# Side-chain changes in a nanobody designed against a DUF7448 protein

The target is a DUF7448 domain-containing protein, and the sequence used here may cover just one domain. The site lies mainly on strands and their neighbouring loops, where acidic side chains mix with small and nonpolar ones. The binder is a 117-residue nanobody (VHH). All structures and binding effects described here are computed, not measured.

Target sequence: MINYGTKEQLKEQLLYKRIIKWAGDCLELEDGTIVTIEESEQDCCASAGGEFKDVKLDAVITDVEFGELEVVEGDEDFGEYSMRNTVTLYHNQNPIAIADCEADAGNGGYYYSVCSLVIKNVHYKVVEA

Starting nanobody: QWQLVESGGGLVQAGGSLRLSCTASGFTLSDYRVGWYRQTAGNEREWVAFIIRDDWIVVADSVKGRFTISRDNAKNTVYLQMNSLKPEDTAVYYCAAREYGHRDTSWGQGTPVTVSS

A model of the two together, with the target as the first chain:
């Protein structure tokens, strides 16, 4: 059973810490905290994942915002689609990292996947399809 | 076609050591974030250690100082050296790889490790 946390718990893990390293789908914060983007759930041929973009090192995280869900690819005649969402880390009003996440529902749209940020084995759901 | 194969699991006494291996065929591990996860009965898989790009090694707090991850690119293999093993390290250990910029994760079949008192 996946241990899903709340948006408030995610903020508690991130706020007032500097990002000191990043690569692809991983961040390291100044206190050693590791943040990954993971496929929390998947079925059959569905997949989920993402990566961090526009990362600014050594800036302090002062806010965390989830974006809006959007359909990225939708071919209703073939039942294919994926969903996208983001989580943006801010220093004051400036974005300093963007988790760009996607999840798809597999062949024919009949399956399931979940993309999350993961910290200390707690999953923070970003997008599902 | 693409495979990750774990090996090196087994039964070991507490305080002992094991080395797990994860060998890829069909793709080159150096292009991937490669890591080890473990799963105990009735629980989720939890990450244990990653090797990211060249030298960024990340190890979970529960095993820091005891487990070491390394990579041999010539053998297309990632190792998990597990020292000072404890009964709570008993789990099925999985290798996972994800290509940078892609969302698909390749998983191995798992190799069980049992640490007895």
């Amino acid at each position: 059973m996946i241990n899903y946390g709340t948006k408030e718990q995610l903020k508690e893990q991130l706020l007032y810490k500097r990002i000191i390293k990043w690569a692809g789908d991983c961040l390291e914060l100044e206190d050693g905290t590791i943040v990954t983007i993971e496929e929390s759930e998947q079925d059959c041929c569905a997949s989920a994942g993402g990566e961090f973009k526009d990362v600014k090192l050594d800036a302090v995280i002062t806010d965390v915002e989830f974006g809006e869900l959007e359909v990225v690819e939708g071919d209703e005649d073939f039942g294919e689609y994926s969903m996208r969402n983001t989580v943006t880390l801010y220093h004051n009003q400036n974005p300093i990292a963007i988790a760009d996440c996607e999840a798809d529902a597999g062949n024919g749209g009949y399956y399931y996947s979940v993309c999350s940020l993961v910290i200390k084995n707690v999953h923070y759901k970003v997008v599902e399809a | 076609q693409w495979q990750l194969v774990e090996s090196g699991g087994g039964l070991v006494q507490a305080g002992g050591s094991l080395r797990l291996s994860c060998t890829a065929s069909g793709f080159t591990l150096s292009d991937y974030r490669v890591g080890w996860y473990r799963q105990t009965a009735g629980n989720e898989r939890e990450w244990v250690a990653f090797i990211i790009r060249d030298d960024w090694i990340v190890v979970a707090d529960s095993v820091k100082g005891r487990f070491t991850i390394s990579r041999d690119n010539a053998k297309n293999t990632v190792y998990l050296q597990m020292n000072s093993l404890k009964p709570e390290d008993t789990a099925v250990y999985y290798c996972a790889a994800r290509e940078y910029g892609h969302r698909d994760t390749s998983w191995g079949q798992g190799t069980p490790v049992t640490v007895s008192s």

Residues are numbered sequentially along each chain, not by an antibody scheme. Each step alters the best design so far, called the parent sequence, and is compared with it.

## CDR2 and the charged contacts of CDR1 and CDR3

Step 1 makes the binder changes V58R+D104E. V58 in CDR2 rests against target I34, and binder D104 in CDR3 hydrogen-bonds to target S47. The variant ranks worse. It cannot be placed reliably on the target, possibly because a long, charged arginine suits the nonpolar I34 poorly, although either change could be responsible.

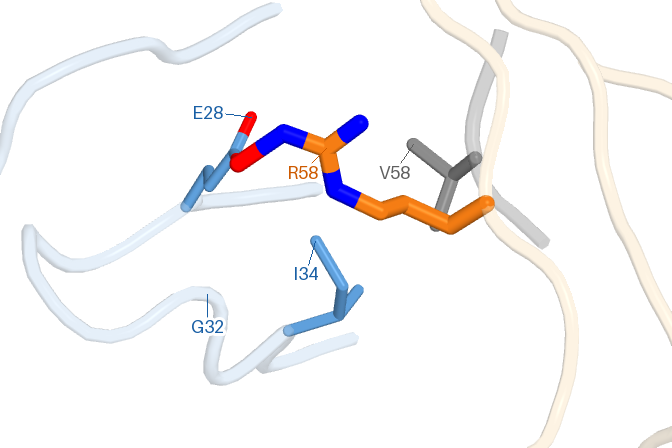
V58R near target E28, G32 and I34, with the old side chain gray, the new one orange and target residues blue. Only one of the repeated predictions is pictured each time, with dashes for its possible hydrogen bonds; some don't hold up in repeat predictions, and the text doesn't count them.

Step 2 tests R53L+D54G in CDR2, where R53 touches target A23 and D54 has no consistent partner. Predicted binding is weaker, and the binding geometry is uncertain. Leucine may fit less well than arginine's long stem, or glycine may loosen the loop.

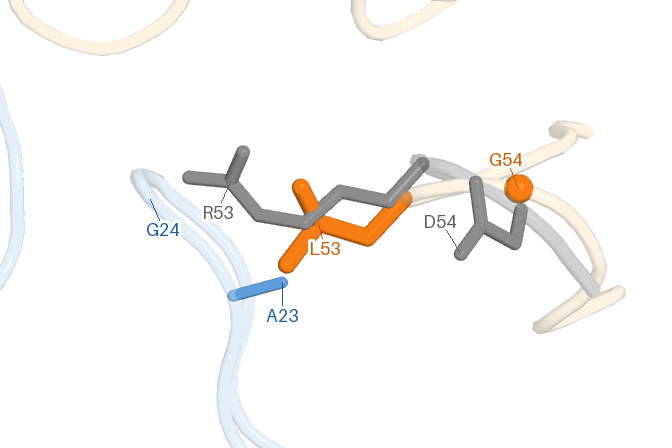
R53L+D54G beside target A23 and G24.

In step 3, W56L+R103T replaces two large side chains. W56 covers target K21, W22, A23, C26, L27 and E28, and hydrogen-bonds to E28. R103 lies over target A48 and G49, hydrogen-bonds to S47 and forms salt bridges with target E102 and D104. The pair is predicted to diminish binding. No dependable complex emerges, plausibly because leucine offers less surface and threonine no charge.

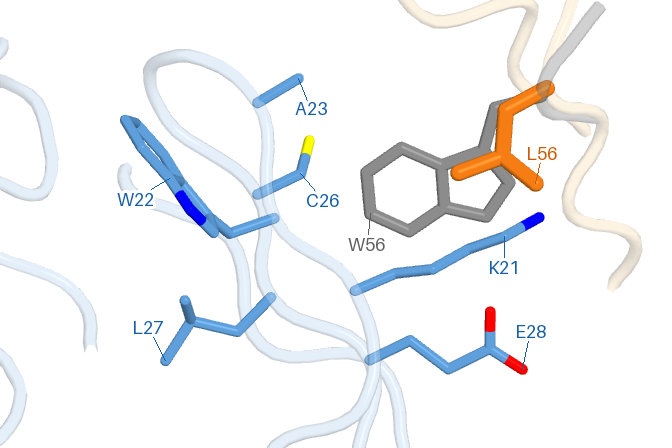
W56L overlaid on the parent's pose, with target K21, W22, A23 and C26 to E28.

Step 4 introduces R33T+V58L. R33 in CDR1 contacts target D25 and C26 and forms salt bridges with D25 and E38, while V58 meets target I34. This variant is expected to be a weaker binder. Its placement is unresolved, but threonine's inability to span the two acids is one likely factor.

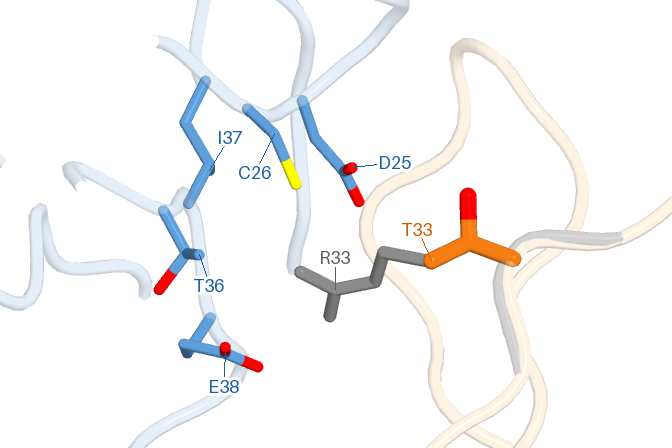
R33T overlaid on the parent's pose, near target D25, C26 and E38.

Step 5 applies I52L+R53K, at positions touching target C26 and A23, respectively. Predicted binding is stronger, and the variant becomes the parent sequence. Both new residues keep those partners. Elsewhere, binder Y37 settles against target E38, the backbone of binder G101 gains a hydrogen bond to target E51, and R33 leaves target C26. The benefit may come from a subtle reseating of the nanobody.

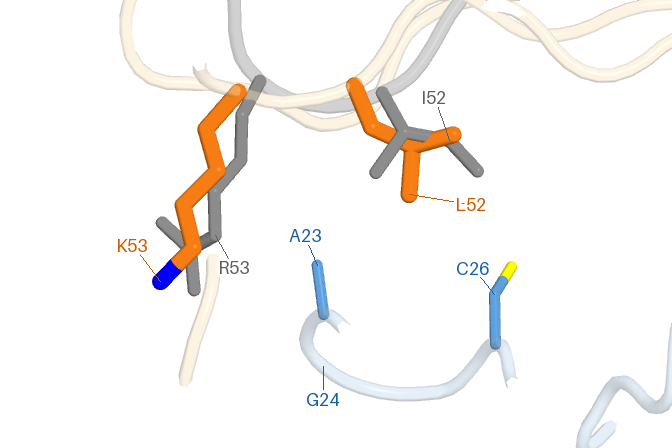
I52L+R53K beside target A23, G24 and C26.

Step 6, L52I+W56I, alters the leucine against target C26 and the tryptophan over the patch between target K21 and E28. It ranks far worse and yields no trustworthy pose. The changes are not separated, but a small, branched isoleucine probably cannot replace the broad face of the indole ring.

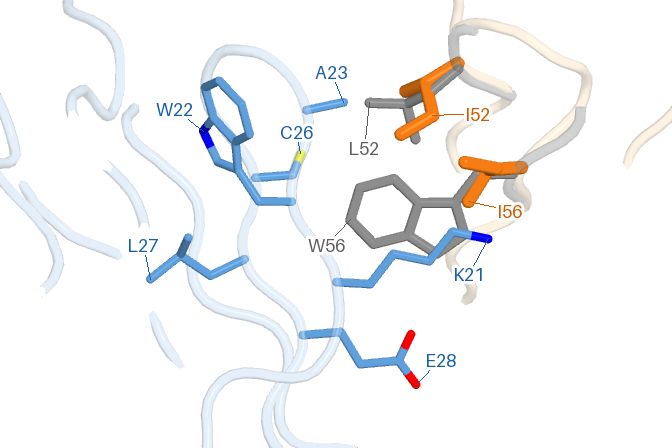
L52I+W56I overlaid on the parent's pose, with target K21, W22, A23 and C26 to E28.

Step 7 combines R33L+G101I. R33 pairs with target D25 and E38, and the G101 backbone bonds to target E51. Predicted binding is much weaker, with no clear arrangement of the two proteins. Leucine cannot form salt bridges, and isoleucine may restrict a CDR3 shape that glycine allows.

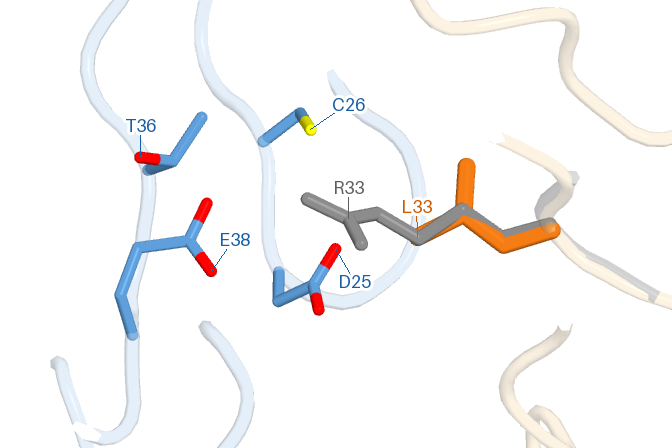
R33L overlaid on the parent's pose, near target D25, C26, T36 and E38.

## CDR3 around target S47

Step 8 makes R103Q+D104S. R103 lies across target A48 and G49 and pairs with target E102 and D104, whereas the binder's own D104 now only grazes target S47. The changes are predicted to diminish binding. Q103 still covers A48 and G49 and hydrogen-bonds to S47, but the salt bridges disappear, as does the hydrogen bond from W56 to target E28. A neutral amide seems a poor substitute for positive charge here.

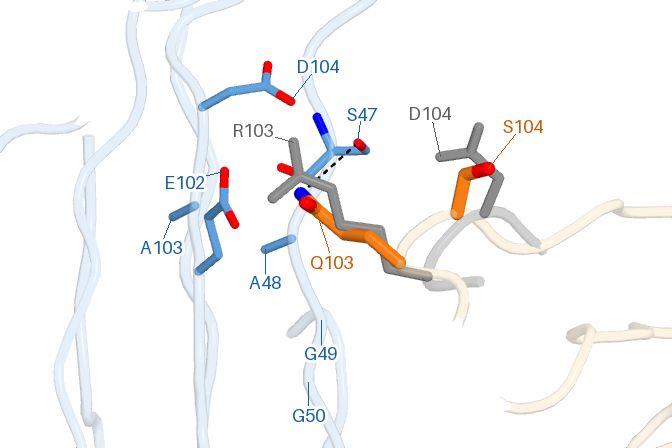
R103Q+D104S with target S47, A48, G49, E102 and D104.

Step 9 tests K53R+D104R, restoring arginine beside target A23 and replacing the binder aspartate that skims target S47. The result is expected to be a stronger binder and is carried forward. R53 keeps the A23 contact, while R104 hydrogen-bonds to S47 and to the backbone of target D77, against which it also rests. R33 fits less closely against target D25 but retains the salt bridge. Exchanging a negative charge for a positive one plausibly suits this acidic surface, though K53R may contribute.

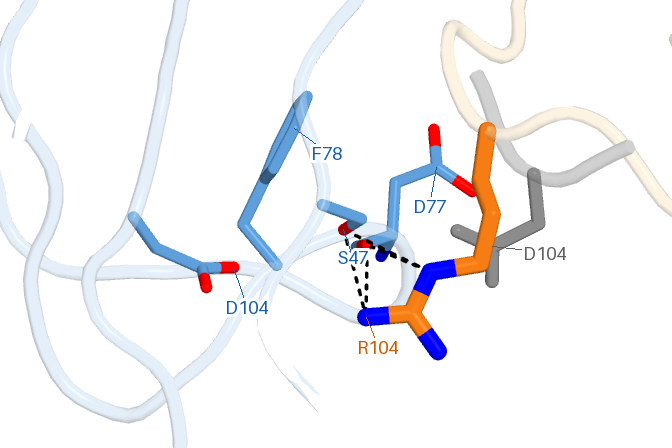
Binder change D104R among target S47, D77, F78 and D104.

## The patch around target A23, D25 and E38

In step 10, R33W+W56I replaces the arginine bridging target D25 and E38 and the tryptophan covering target W22, C26 and their neighbours. The variant ranks far worse. Its contacts cannot be assigned, but a new ring at position 33 apparently does not make up for losing both the charge there and the ring at 56.

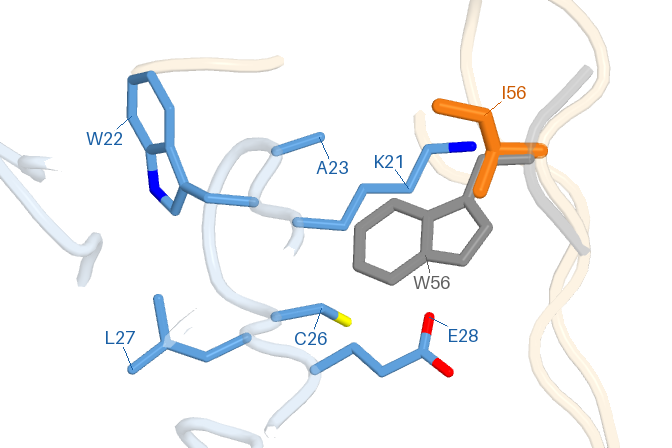
W56I overlaid on the parent's pose, with target K21, W22, A23 and C26 to E28.

Step 11 introduces R33Q+R53H, exchanging the arginine paired with target D25 and E38 and the one against target A23. This is predicted to diminish binding sharply, and no settled pose is found. Glutamine can donate hydrogen bonds, but it probably lacks the charge and reach to hold both acids.

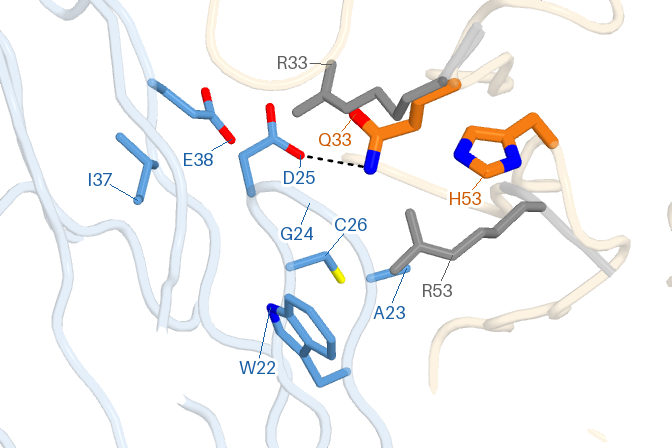
R33Q+R53H near target A23, D25 and E38.

Step 12 applies R33Y+R98L. Both arginines form salt bridges with target D25; R33 also pairs with target E38, and R98 hydrogen-bonds to the backbone of target I37 and G50. The variant is expected to be a much weaker binder. Its orientation is uncertain, perhaps because D25 is deprived of both positive partners.

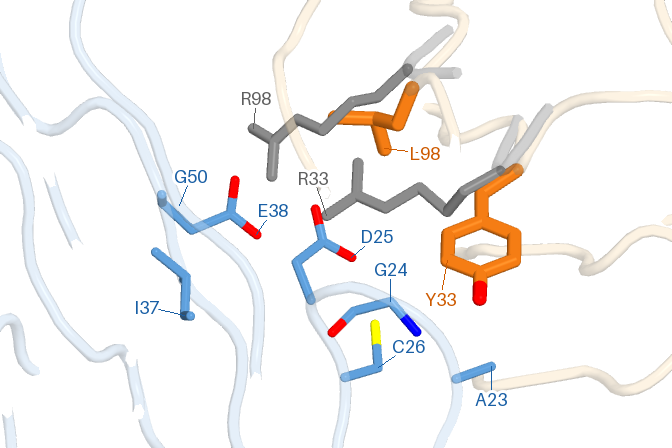
R33Y+R98L overlaid on the parent's pose, with target D25, I37, E38 and G50.

## CDR3 around target G49 and E102

Step 13 makes H102S+R103S. Binder H102 contacts and hydrogen-bonds to target E76 and D77. In this parent, R103 touches target G49, G50, F78 and E102, makes a backbone hydrogen bond with D77 and pairs with target D100 and E102, despite the like charge of target K53 nearby. Predicted binding is weaker. S102 has no lasting contact, S103 reaches only G49, and binder R53, R98 and R104 also lose contacts. The serines are probably too short to anchor the loop.

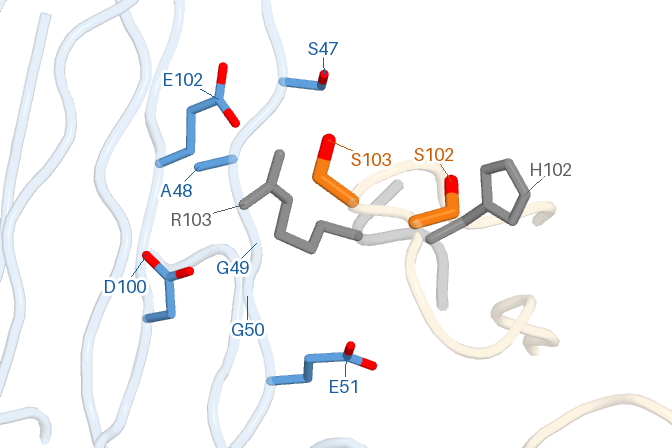
H102S+R103S near target G49, G50, D100 and E102.

Step 14, R53E+R103L, changes the arginine against target A23 and the one paired with target D100 and E102. It ranks worse. E53 still meets A23 and L103 rests on target G49 and E102, but without salt bridges. Binder Y100 leaves A23, and R33 replaces R98 in lying closely against target D25. The likely cost is a less positive binder facing an acidic site.

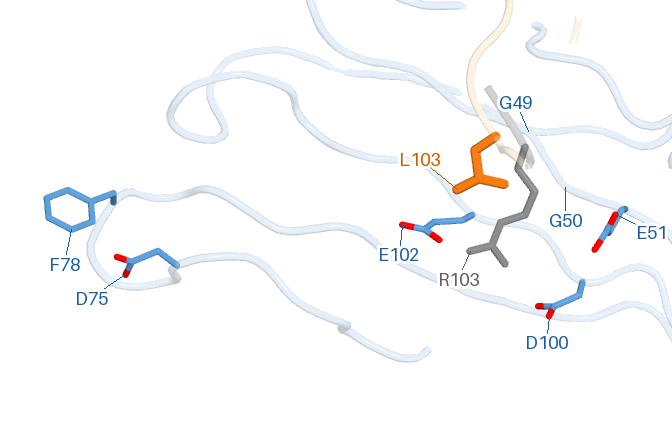
R103L among target G49, F78, D100 and E102.

## The CDR loops around target D25

Step 15 tests R33N+R53N, at the salt bridges to target D25 and E38 and the contact with target A23. Predicted binding is far weaker, and the complex is poorly defined. Short, neutral asparagine presumably cannot do the work of arginine between the acids, although position 53 may share in the loss.

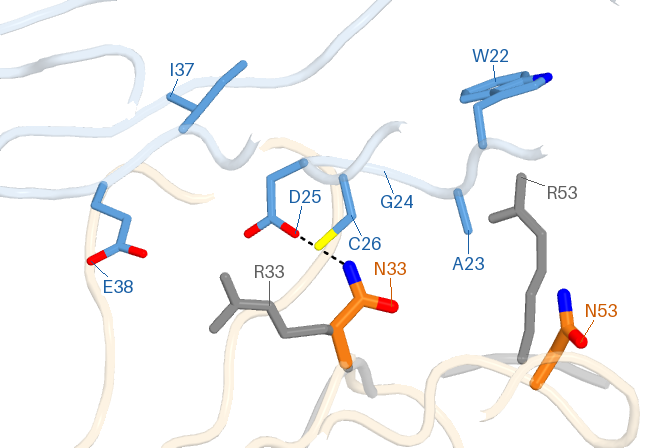
R33N+R53N near target A23, D25 and E38.

Step 16 combines D31S+R98K. D31 in CDR1 has no regular target partner, while R98 lies against and pairs with target D25 and bonds to the backbone of target I37 and G50. The pair is predicted to boost binding and enters the parent sequence. K98 keeps the D25 salt bridge and G50 hydrogen bond, and framework R45 gains a salt bridge to target E39. Contacts at the changed positions do not explain the gain; the new bridge, or less repulsion once D31 is gone, might.

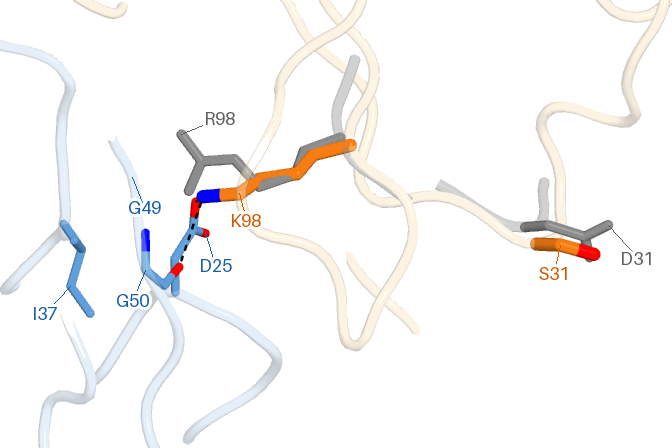
D31S+R98K with target D25, I37, G49 and G50.

Step 17 introduces R33M+Y100N. R33 bridges target D25 and E38, and Y100 in CDR3 lies over target A23 and G24. The variant ranks far worse and has no reliable placement. Methionine offers length without charge and asparagine lacks tyrosine's flat ring, so both changes may matter.

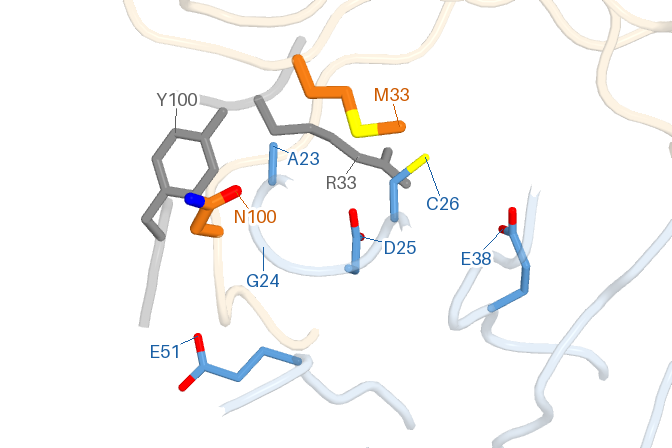
R33M+Y100N near target A23, G24, D25 and E38.

## The whole interface

The best design comes from step 16 and differs from the start by D31S+I52L+R98K+D104R. It ranks far better than the starting nanobody, and its interface is predicted with moderate confidence.

Final nanobody: QWQLVESGGGLVQAGGSLRLSCTASGFTLSSYRVGWYRQTAGNEREWVAFILRDDWIVVADSVKGRFTISRDNAKNTVYLQMNSLKPEDTAVYYCAAKEYGHRRTSWGQGTPVTVSS

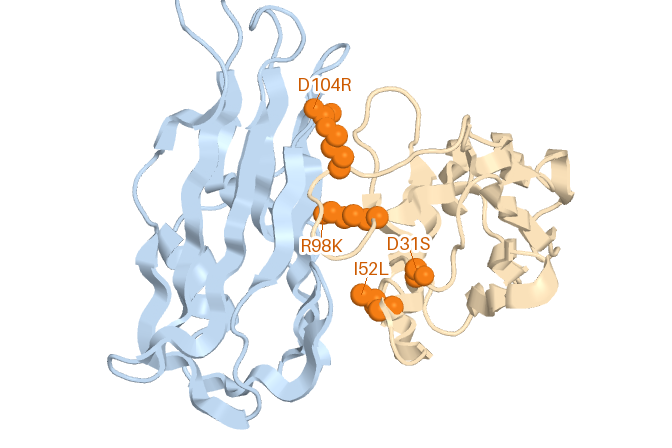
The final complex, with the target pale blue, the binder pale orange and side chains that differ from the start as orange spheres.

The predictions favor long, positive binder side chains facing the target's acids: R33 at D25 and E38, K98 at D25, R103 at E102 and D104, and R45 at E39. Hydrogen bonds from binder Y37, the G101 backbone and R104 reach target E38, E51 and S47, respectively. The patch around target A23 and C26 appears to suit broad aromatic or nonpolar residues, chiefly W56 with F50, L52 and Y100, while binder W47 and V58 cover target I34.

Because every step pairs two changes, preferences at single positions remain inferences. Still, every variant that replaces binder R33, W56 or R103 ranks worse. The predictions therefore favor keeping all three, and avoiding neutral residues at 33 and 103 or smaller aliphatic ones at 56.